Client: The target is a bacterial arsenate reductase, with this sequence: MPKKKILFLCTGNSCRSQMAEGFARALTGGQWEVSSAGTAPAGVNPRAVKVMAEAGVDISGHTSKAIDLDLLNSVDVVVTLCGDAAESCPVTPTGVRRIHWPLPDPARAAGTEEEITAAFRVVRDEIKERVTALQRELAD

The starting minibinder is: SLRRAMNRLEPKVKRILRKYPGDPEVKYMRQLKRAVKKYLKKGNYKEAAKYYKHLDHLYKKLKKRLGQ

Co-folded model of the target and the binder:
């Protein structure tokens, strides 16, 4: 059986799409071909690495990558994670199944260090739930 | 028309592409411009309009961010 090709997209490819990539690889054990990208790659956020490690998923080796429209046209499923009205979600081709998970960018959280970290954990946990549900849907 | 709108926008986009070739959002804008032109050439006006909308939006954002 050919692997499902899944691409996770957000603006920076720093937090949300990196967390989704990490969970998708961990939960499917390599059954999916998983990648992530952003419209304005900004490097993997160290807080994202920290909160993912708390959940038992190591993304410290991930890279922040720009969208490649040829790759995007070749995947089975694209998931967009942009949630702010001011965020420009990437355009996705009509021929590729699109799923939209509107989530706030935790890198924009303000407050104490504890409050910012809590915002990362909230987004992390929601992404875990959505990736889990998607894995079950695609497994039939 | 979409072709007229693109003819007006393209020179403005090209100026930013030349001036800021290393900016990640500018690199993405270049891909969007190519996609609009590709779909227009193929006569796929629905897809061309979809990509044009995103190109126009990104141009306005970059114009503001880059002081252009």
């Amino acid at each position: 059986m050919p692997k499902k090709k899944i691409l996770f997209l957000c603006t920076g490819n720093s937090c949300r799409s990196q967390m989704a990539e990490g969970f998708a690889r961990a939960l499917t054990g390599g059954q999916w071909e998983v990648s992530s990208a952003g419209t304005a790659p900004a490097g993997v956020n160290p807080r994202a690495v920290k909160v993912m490690a708390e959940a038992g998923v190591d993304i410290s080796g991930h890279t922040s990558k720009a969208i490649d429209l040829d790759l995007l046209n070749s995947v089975d499923v694209v998931v967009t994670l942009c949630g702010d009205a001011a965020e420009s979600c990437p355009v996705t081709p009509t021929g590729v199944r699109r799923i939209h998970w509107p989530l706030p960018d935790p890198a924009r959280a303000a407050g104490t260090e504890e409050e910012i970290t809590a915002a990362f954990r909230v987004v992390r946990d929601e992404i875990k739930e959505r990736v889990t549900a998607l894995q079950r849907e695609l497994a039939d | 028309s979409l072709r007229r709108a693109m003819n007006r926008l393209e020179p403005k986009v090209k100026r930013i592409l030349r001036k800021y070739p290393g900016d990640p959002e500018v690199k993405y804008m270049r891909q969007l411009k190519r996609a609009v032109k590709k779909y227009l050439k193929k006569g796929n006006y629905k897809e061309a309009a979809k990509y044009y909308k995103h190109l126009d939006h990104l141009y306005k954002k970059l114009k503001k961010r880059l002081g252009q």

Consultant: Every structure and effect on binding here comes from a prediction model, so treat each as a plausible estimate rather than a measurement.

Client: What does Q31T/H54I do to the starting binder?

Consultant: It is predicted to impair binding severely. In the starting design, our reference, binder Q31 on helix 2 hydrogen-bonds to the backbone of target I67 and L69, while binder H54 on helix 3 rests against target V91. The variant has no reliable placement. Threonine may be too short to reach that backbone, but either mutation could be responsible.

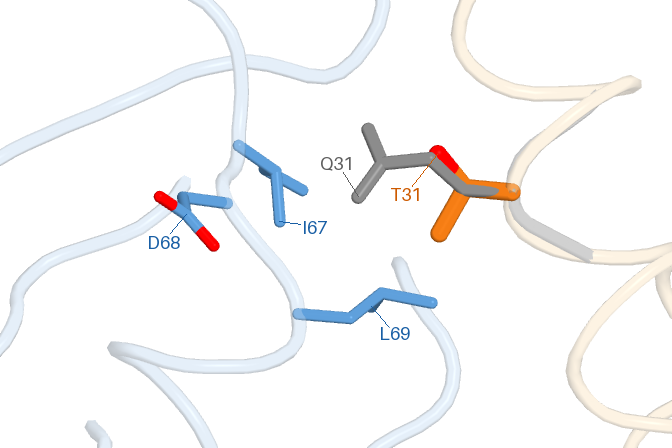
Q31T overlaid on the reference pose near target I67, D68 and L69, with the old side chain gray, the new one orange and target residues blue. Throughout, dashed lines are the polar contacts of just the one model drawn; the text goes by what most predictions agree on, which may be fewer bonds.

Client: What about Y28F?

Consultant: The variant is less likely to bind, by the model. Binder Y28, on helix 2, lies against target loop residues T39 and I67. Phenylalanine keeps the ring and drops only the hydroxyl, yet no dependable pose emerges. The contacts do not explain why.

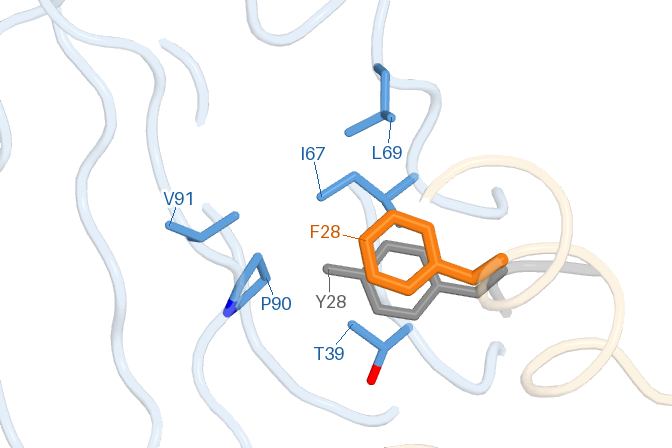
Y28F beside target T39, I67, L69, P90 and V91.

Client: And Y28F/E47D?

Consultant: This pair is predicted to improve binding greatly, and it becomes the reference. Binder F28 touches target L69 and P90 as well as T39 and I67. On helix 3, binder D47 keeps the glutamate's hydrogen bonds to target T94 and its backbone, and now also nestles against P93 and T94. Binder Y39 gains a hydrogen bond to target N73, and binder Y51 to the target's V91 backbone, though binder K50 loses its bond to target T94.

Since Y28F alone is unfavorable, E47D makes the difference when F28 is present. The shorter acid may let helix 3 sit closer to the target loop.

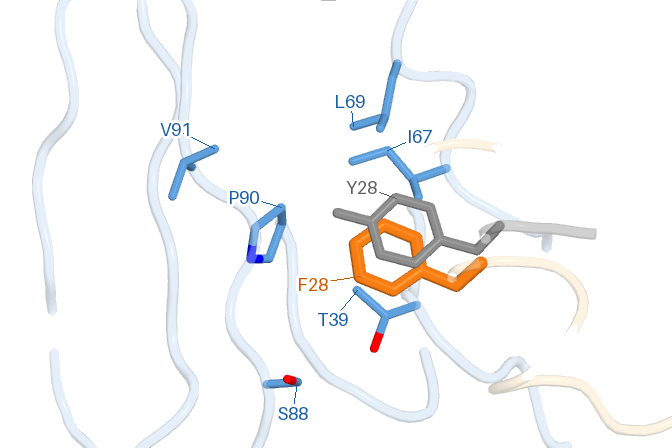
Y28F among target T39, I67, L69, S88, P90 and V91.

Client: How does Q31W/H54Q fare?

Consultant: By the model it is more likely to bind, so both mutations join the reference. Binder W31 keeps a hydrogen bond to the target's I67 backbone and spreads its ring over I67, L69, L72 and P90. Binder Q54 trades histidine's hydrogen bond to target S88 for bonds to the backbone of C89 and V91.

Tryptophan plausibly suits a hydrophobic patch with an exposed backbone edge, while glutamine can both donate and accept hydrogen bonds along a loop. Their contributions cannot be separated.

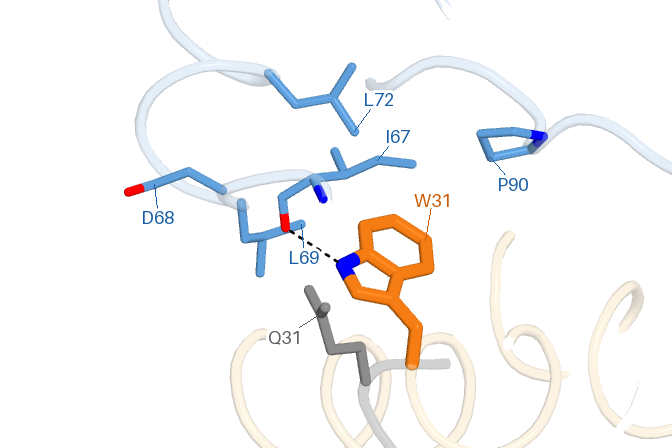
Q31W with target I67, D68, L69, L72 and P90.

Client: What happens with K27R/K50I?

Consultant: Binding is predicted to be strongly impaired. Binder R27 retains lysine's contact with target A40 and adds a hydrogen bond to the P41 backbone. Binder I50 still touches target V91, but cannot make lysine's hydrogen bond to the T92 backbone. That loss may outweigh the gain, although the mutations come together.

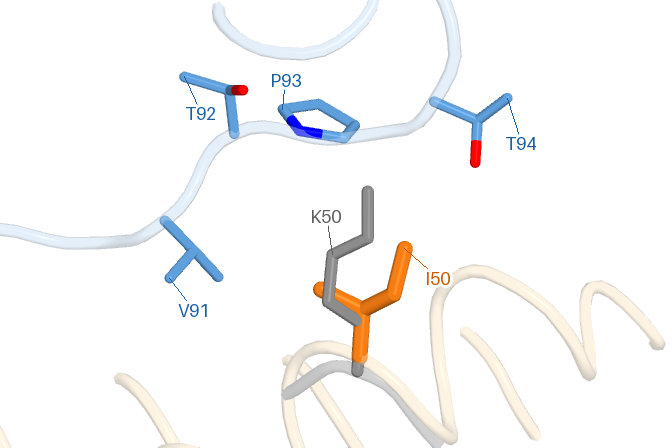
K50I next to target V91, T92, P93 and T94.

Client: And K27E/D47N?

Consultant: The model makes this variant far less likely to bind. In the reference, binder K27 touches target A40, and binder D47 hydrogen-bonds to target T94. The variant has no trustworthy pose. Reversing one charge or neutralizing the other could be the cause, as asparagine is generally a weaker hydrogen-bond acceptor than aspartate.

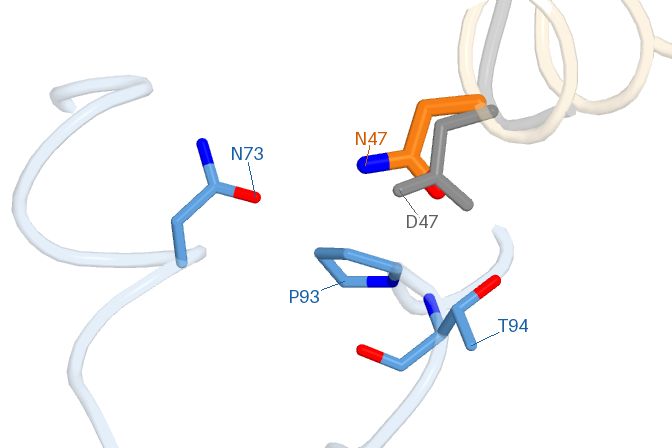
D47N overlaid on the reference pose near target N73, P93 and T94.

Client: What is the effect of F28Y/A35R?

Consultant: It is predicted to impair binding sharply. Binder F28 sits among target T39, S88, C89 and P90, and the binder's small A35 meets target L69. The model cannot place the variant with confidence. A long, charged arginine may crowd that leucine, or the restored hydroxyl may fit poorly.

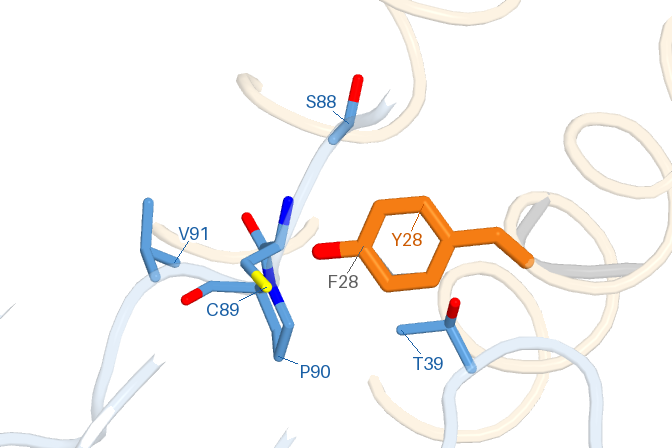
F28Y overlaid on the reference pose among target T39, S88, C89, P90 and V91.

Client: What about R34K?

Consultant: Predicted binding is essentially unchanged, and the reference keeps R34. Neither side chain at this helix 2 position makes a lasting target contact, and the positive charge is preserved, which probably explains the indifference.

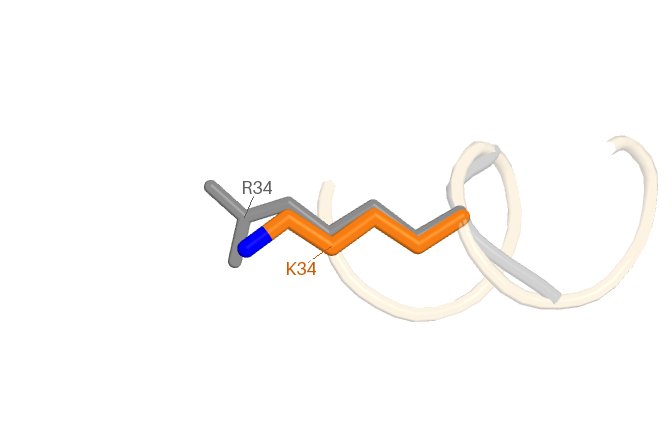
R34K, with no target residue close enough to be drawn.

Client: How does F28T compare?

Consultant: It is about as likely to bind as the reference, by the model, so F28 stays. Binder T28 gives up the ring's contacts with target C89 and P90, but still touches T39 and S88 and adds a hydrogen bond to T39. Binder E25 also engages target A86 and S88, and binder W31 reaches target T39. These gains may offset the lost ring.

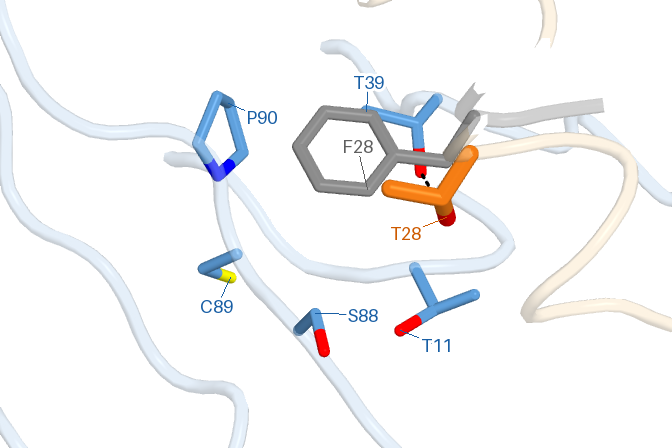
F28T beside target T11, T39, S88, C89 and P90.

Client: And Y51V?

Consultant: This mutation is predicted to impair binding badly. Binder Y51, on helix 3, leans on target V91 and hydrogen-bonds to its backbone. With valine, no convincing complex appears. A short, branched side chain probably cannot span the space the ring fills, and valine is also less comfortable in a helix.

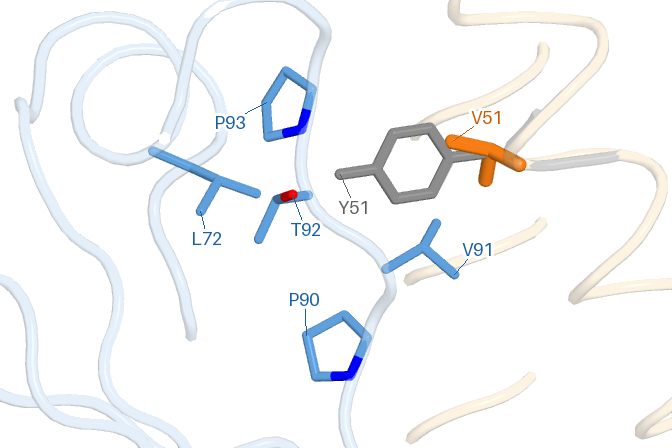
Y51V overlaid on the reference pose near target L72, P90, V91, T92 and P93.

Client: What does K50H/Y51F do?

Consultant: The variant is much less likely to bind, by the model, and its placement is uncertain. In the reference, binder K50 and Y51 both touch target V91, and they hydrogen-bond to the target backbone at T92 and V91, respectively. Histidine has less reach than lysine, and phenylalanine lacks the hydroxyl. This pair alone cannot show which matters.

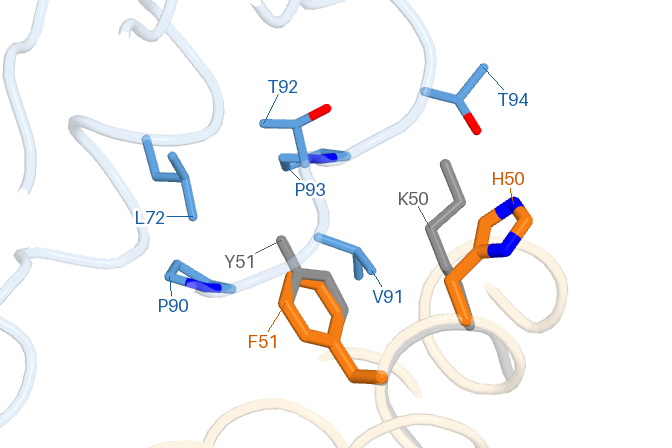
K50H/Y51F with target L72, P90, V91, T92, P93 and T94.

Client: What about P24D/A35L?

Consultant: A large impairment of binding is predicted, with no reliable pose. Binder P24 only grazes target T11 and A40, while binder A35 sits against target L69. As with A35R, a larger side chain may not fit there. However, replacing proline with a charged residue could also disturb the start of helix 2.

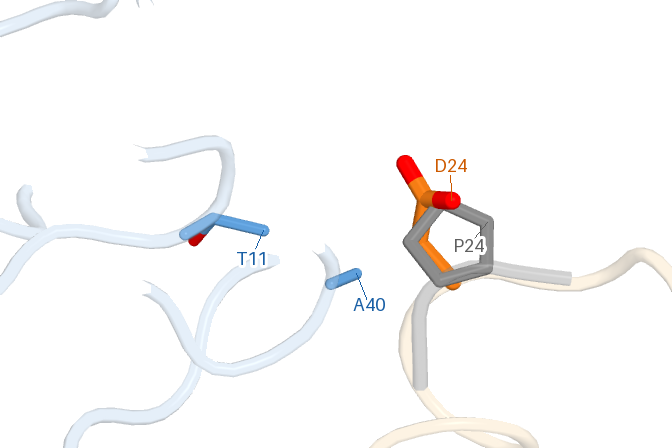
P24D near target T11 and A40.

Client: How does K42A/K50Y fare?

Consultant: By the model, binding becomes far less likely. Alanine cannot keep binder K42's salt bridge to target D70. Tyrosine puts a bulky ring where the flexible binder K50 reaches the target's T92 backbone. Either could matter, and the variant's pose is too uncertain to show any replacement contacts.

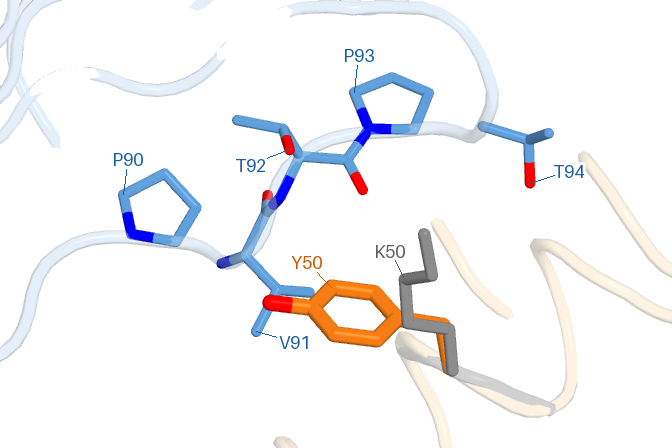
K50Y overlaid on the reference pose beside target P90, V91, T92, P93 and T94.

Client: And E25K/D47F?

Consultant: Together they are predicted to impair binding heavily. Binder E25 only brushes target A86 and S88, whereas K25 forms a salt bridge to target E87, as does binder K61. But binder F47, lying against target N73 and P93, loses aspartate's hydrogen bonds to T94. Binder K50 also loses its bond to target T92, and binder W31 its contact with target L72. The new salt bridges apparently cannot make up for these losses.

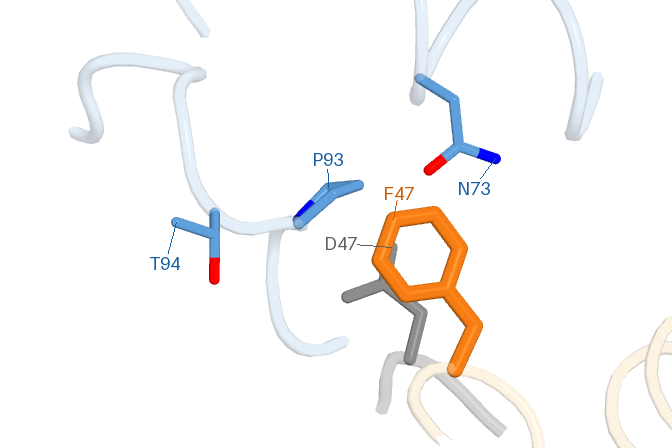
D47F beside target N73, P93 and T94.

Client: What happens with D47Q?

Consultant: That mutation alone makes the design much less likely to bind, by the model, and leaves no dependable pose. Binder D47 fits against target P93 while hydrogen-bonding to T94. Glutamine is polar but longer and neutral, which suggests that this site prefers a short, charged acceptor.

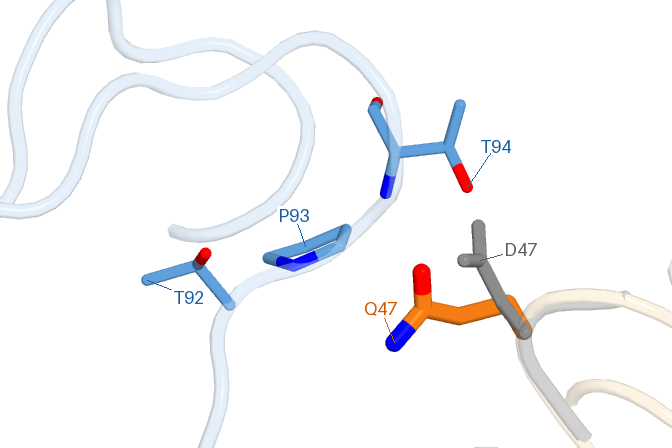
D47Q overlaid on the reference pose near target T92, P93 and T94.

Client: What about Y51F by itself?

Consultant: It is predicted to improve binding and enters the reference. Binder F51 loses the hydrogen bond to the target's V91 backbone, but now touches L72 and P93 as well as V91. Without the hydroxyl, the ring presumably settles better into this nonpolar patch. Alongside Y51V, this suggests that the ring is what counts. It also points to K50H as the liability in K50H/Y51F.

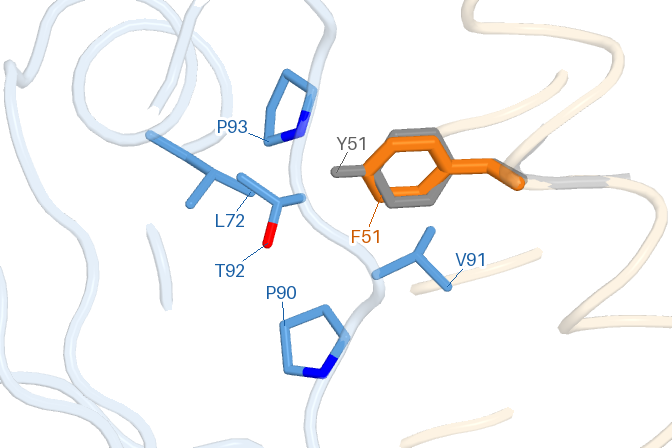
Y51F among target L72, P90, V91, T92 and P93.

Client: And F28H/K46R?

Consultant: The model finds this variant less likely to bind. Binder H28 keeps contact with target T39, S88 and P90 and adds a hydrogen bond to the S88 backbone, but loses C89. Binder R46 rests against target T94, which lysine scarcely reaches. Meanwhile, binder W31 loses contact with target L69 and P90. That lost hydrophobic packing may be the cost, though neither mutation can be singled out.

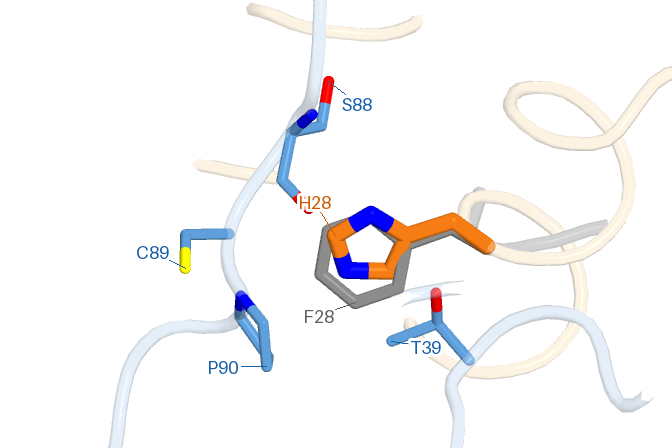
F28H with target T39, S88, C89 and P90.

Client: Which design is best overall?

Consultant: The one carrying Y28F/Q31W/E47D/Y51F/H54Q. By the model it is far more likely to bind than the start, and its interface is predicted with confidence. Its sequence is: SLRRAMNRLEPKVKRILRKYPGDPEVKFMRWLKRAVKKYLKKGNYKDAAKFYKQLDHLYKKLKKRLGQ

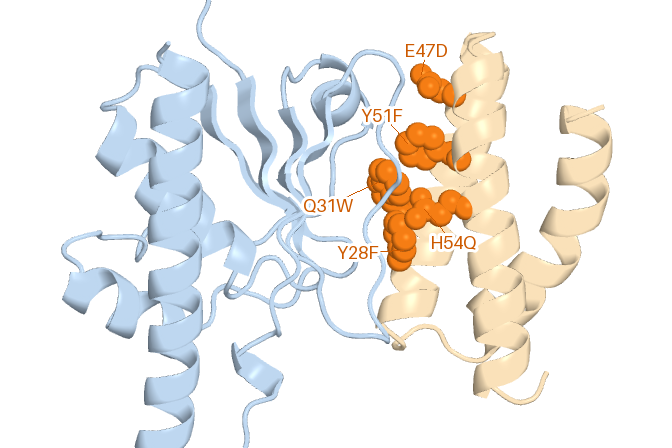
The whole final complex, with the target pale blue, the binder pale orange and side chains that differ from the start as orange spheres.

Client: So what does this target want from a binder?

Consultant: The predictions favor aromatic packing on the target's L69, L72, P90, V91 and P93, bordered by hydrogen bonds to its loops. On binder helix 2, that means tryptophan at 31 and phenylalanine at 28, although threonine does about as well at 28. Binder Y39 hydrogen-bonds to target N73, and binder K38 and K42 pair with target D70.

On binder helix 3, they favor aspartate at 47 for target T94, lysine at 50 for the target's T92 backbone, phenylalanine at 51 for the nonpolar patch, and glutamine at 54 for the backbone of target C89 and V91.

They most clearly disfavor swapping the binder's short acid at 47 for glutamine, or shrinking its ring at 51 to valine. Replacing K50 or enlarging A35 also looks risky, though that evidence comes from paired mutations. Extra polar contacts at the rim appear not to help when central packing or the hydrogen bonds to target T92 and T94 are lost.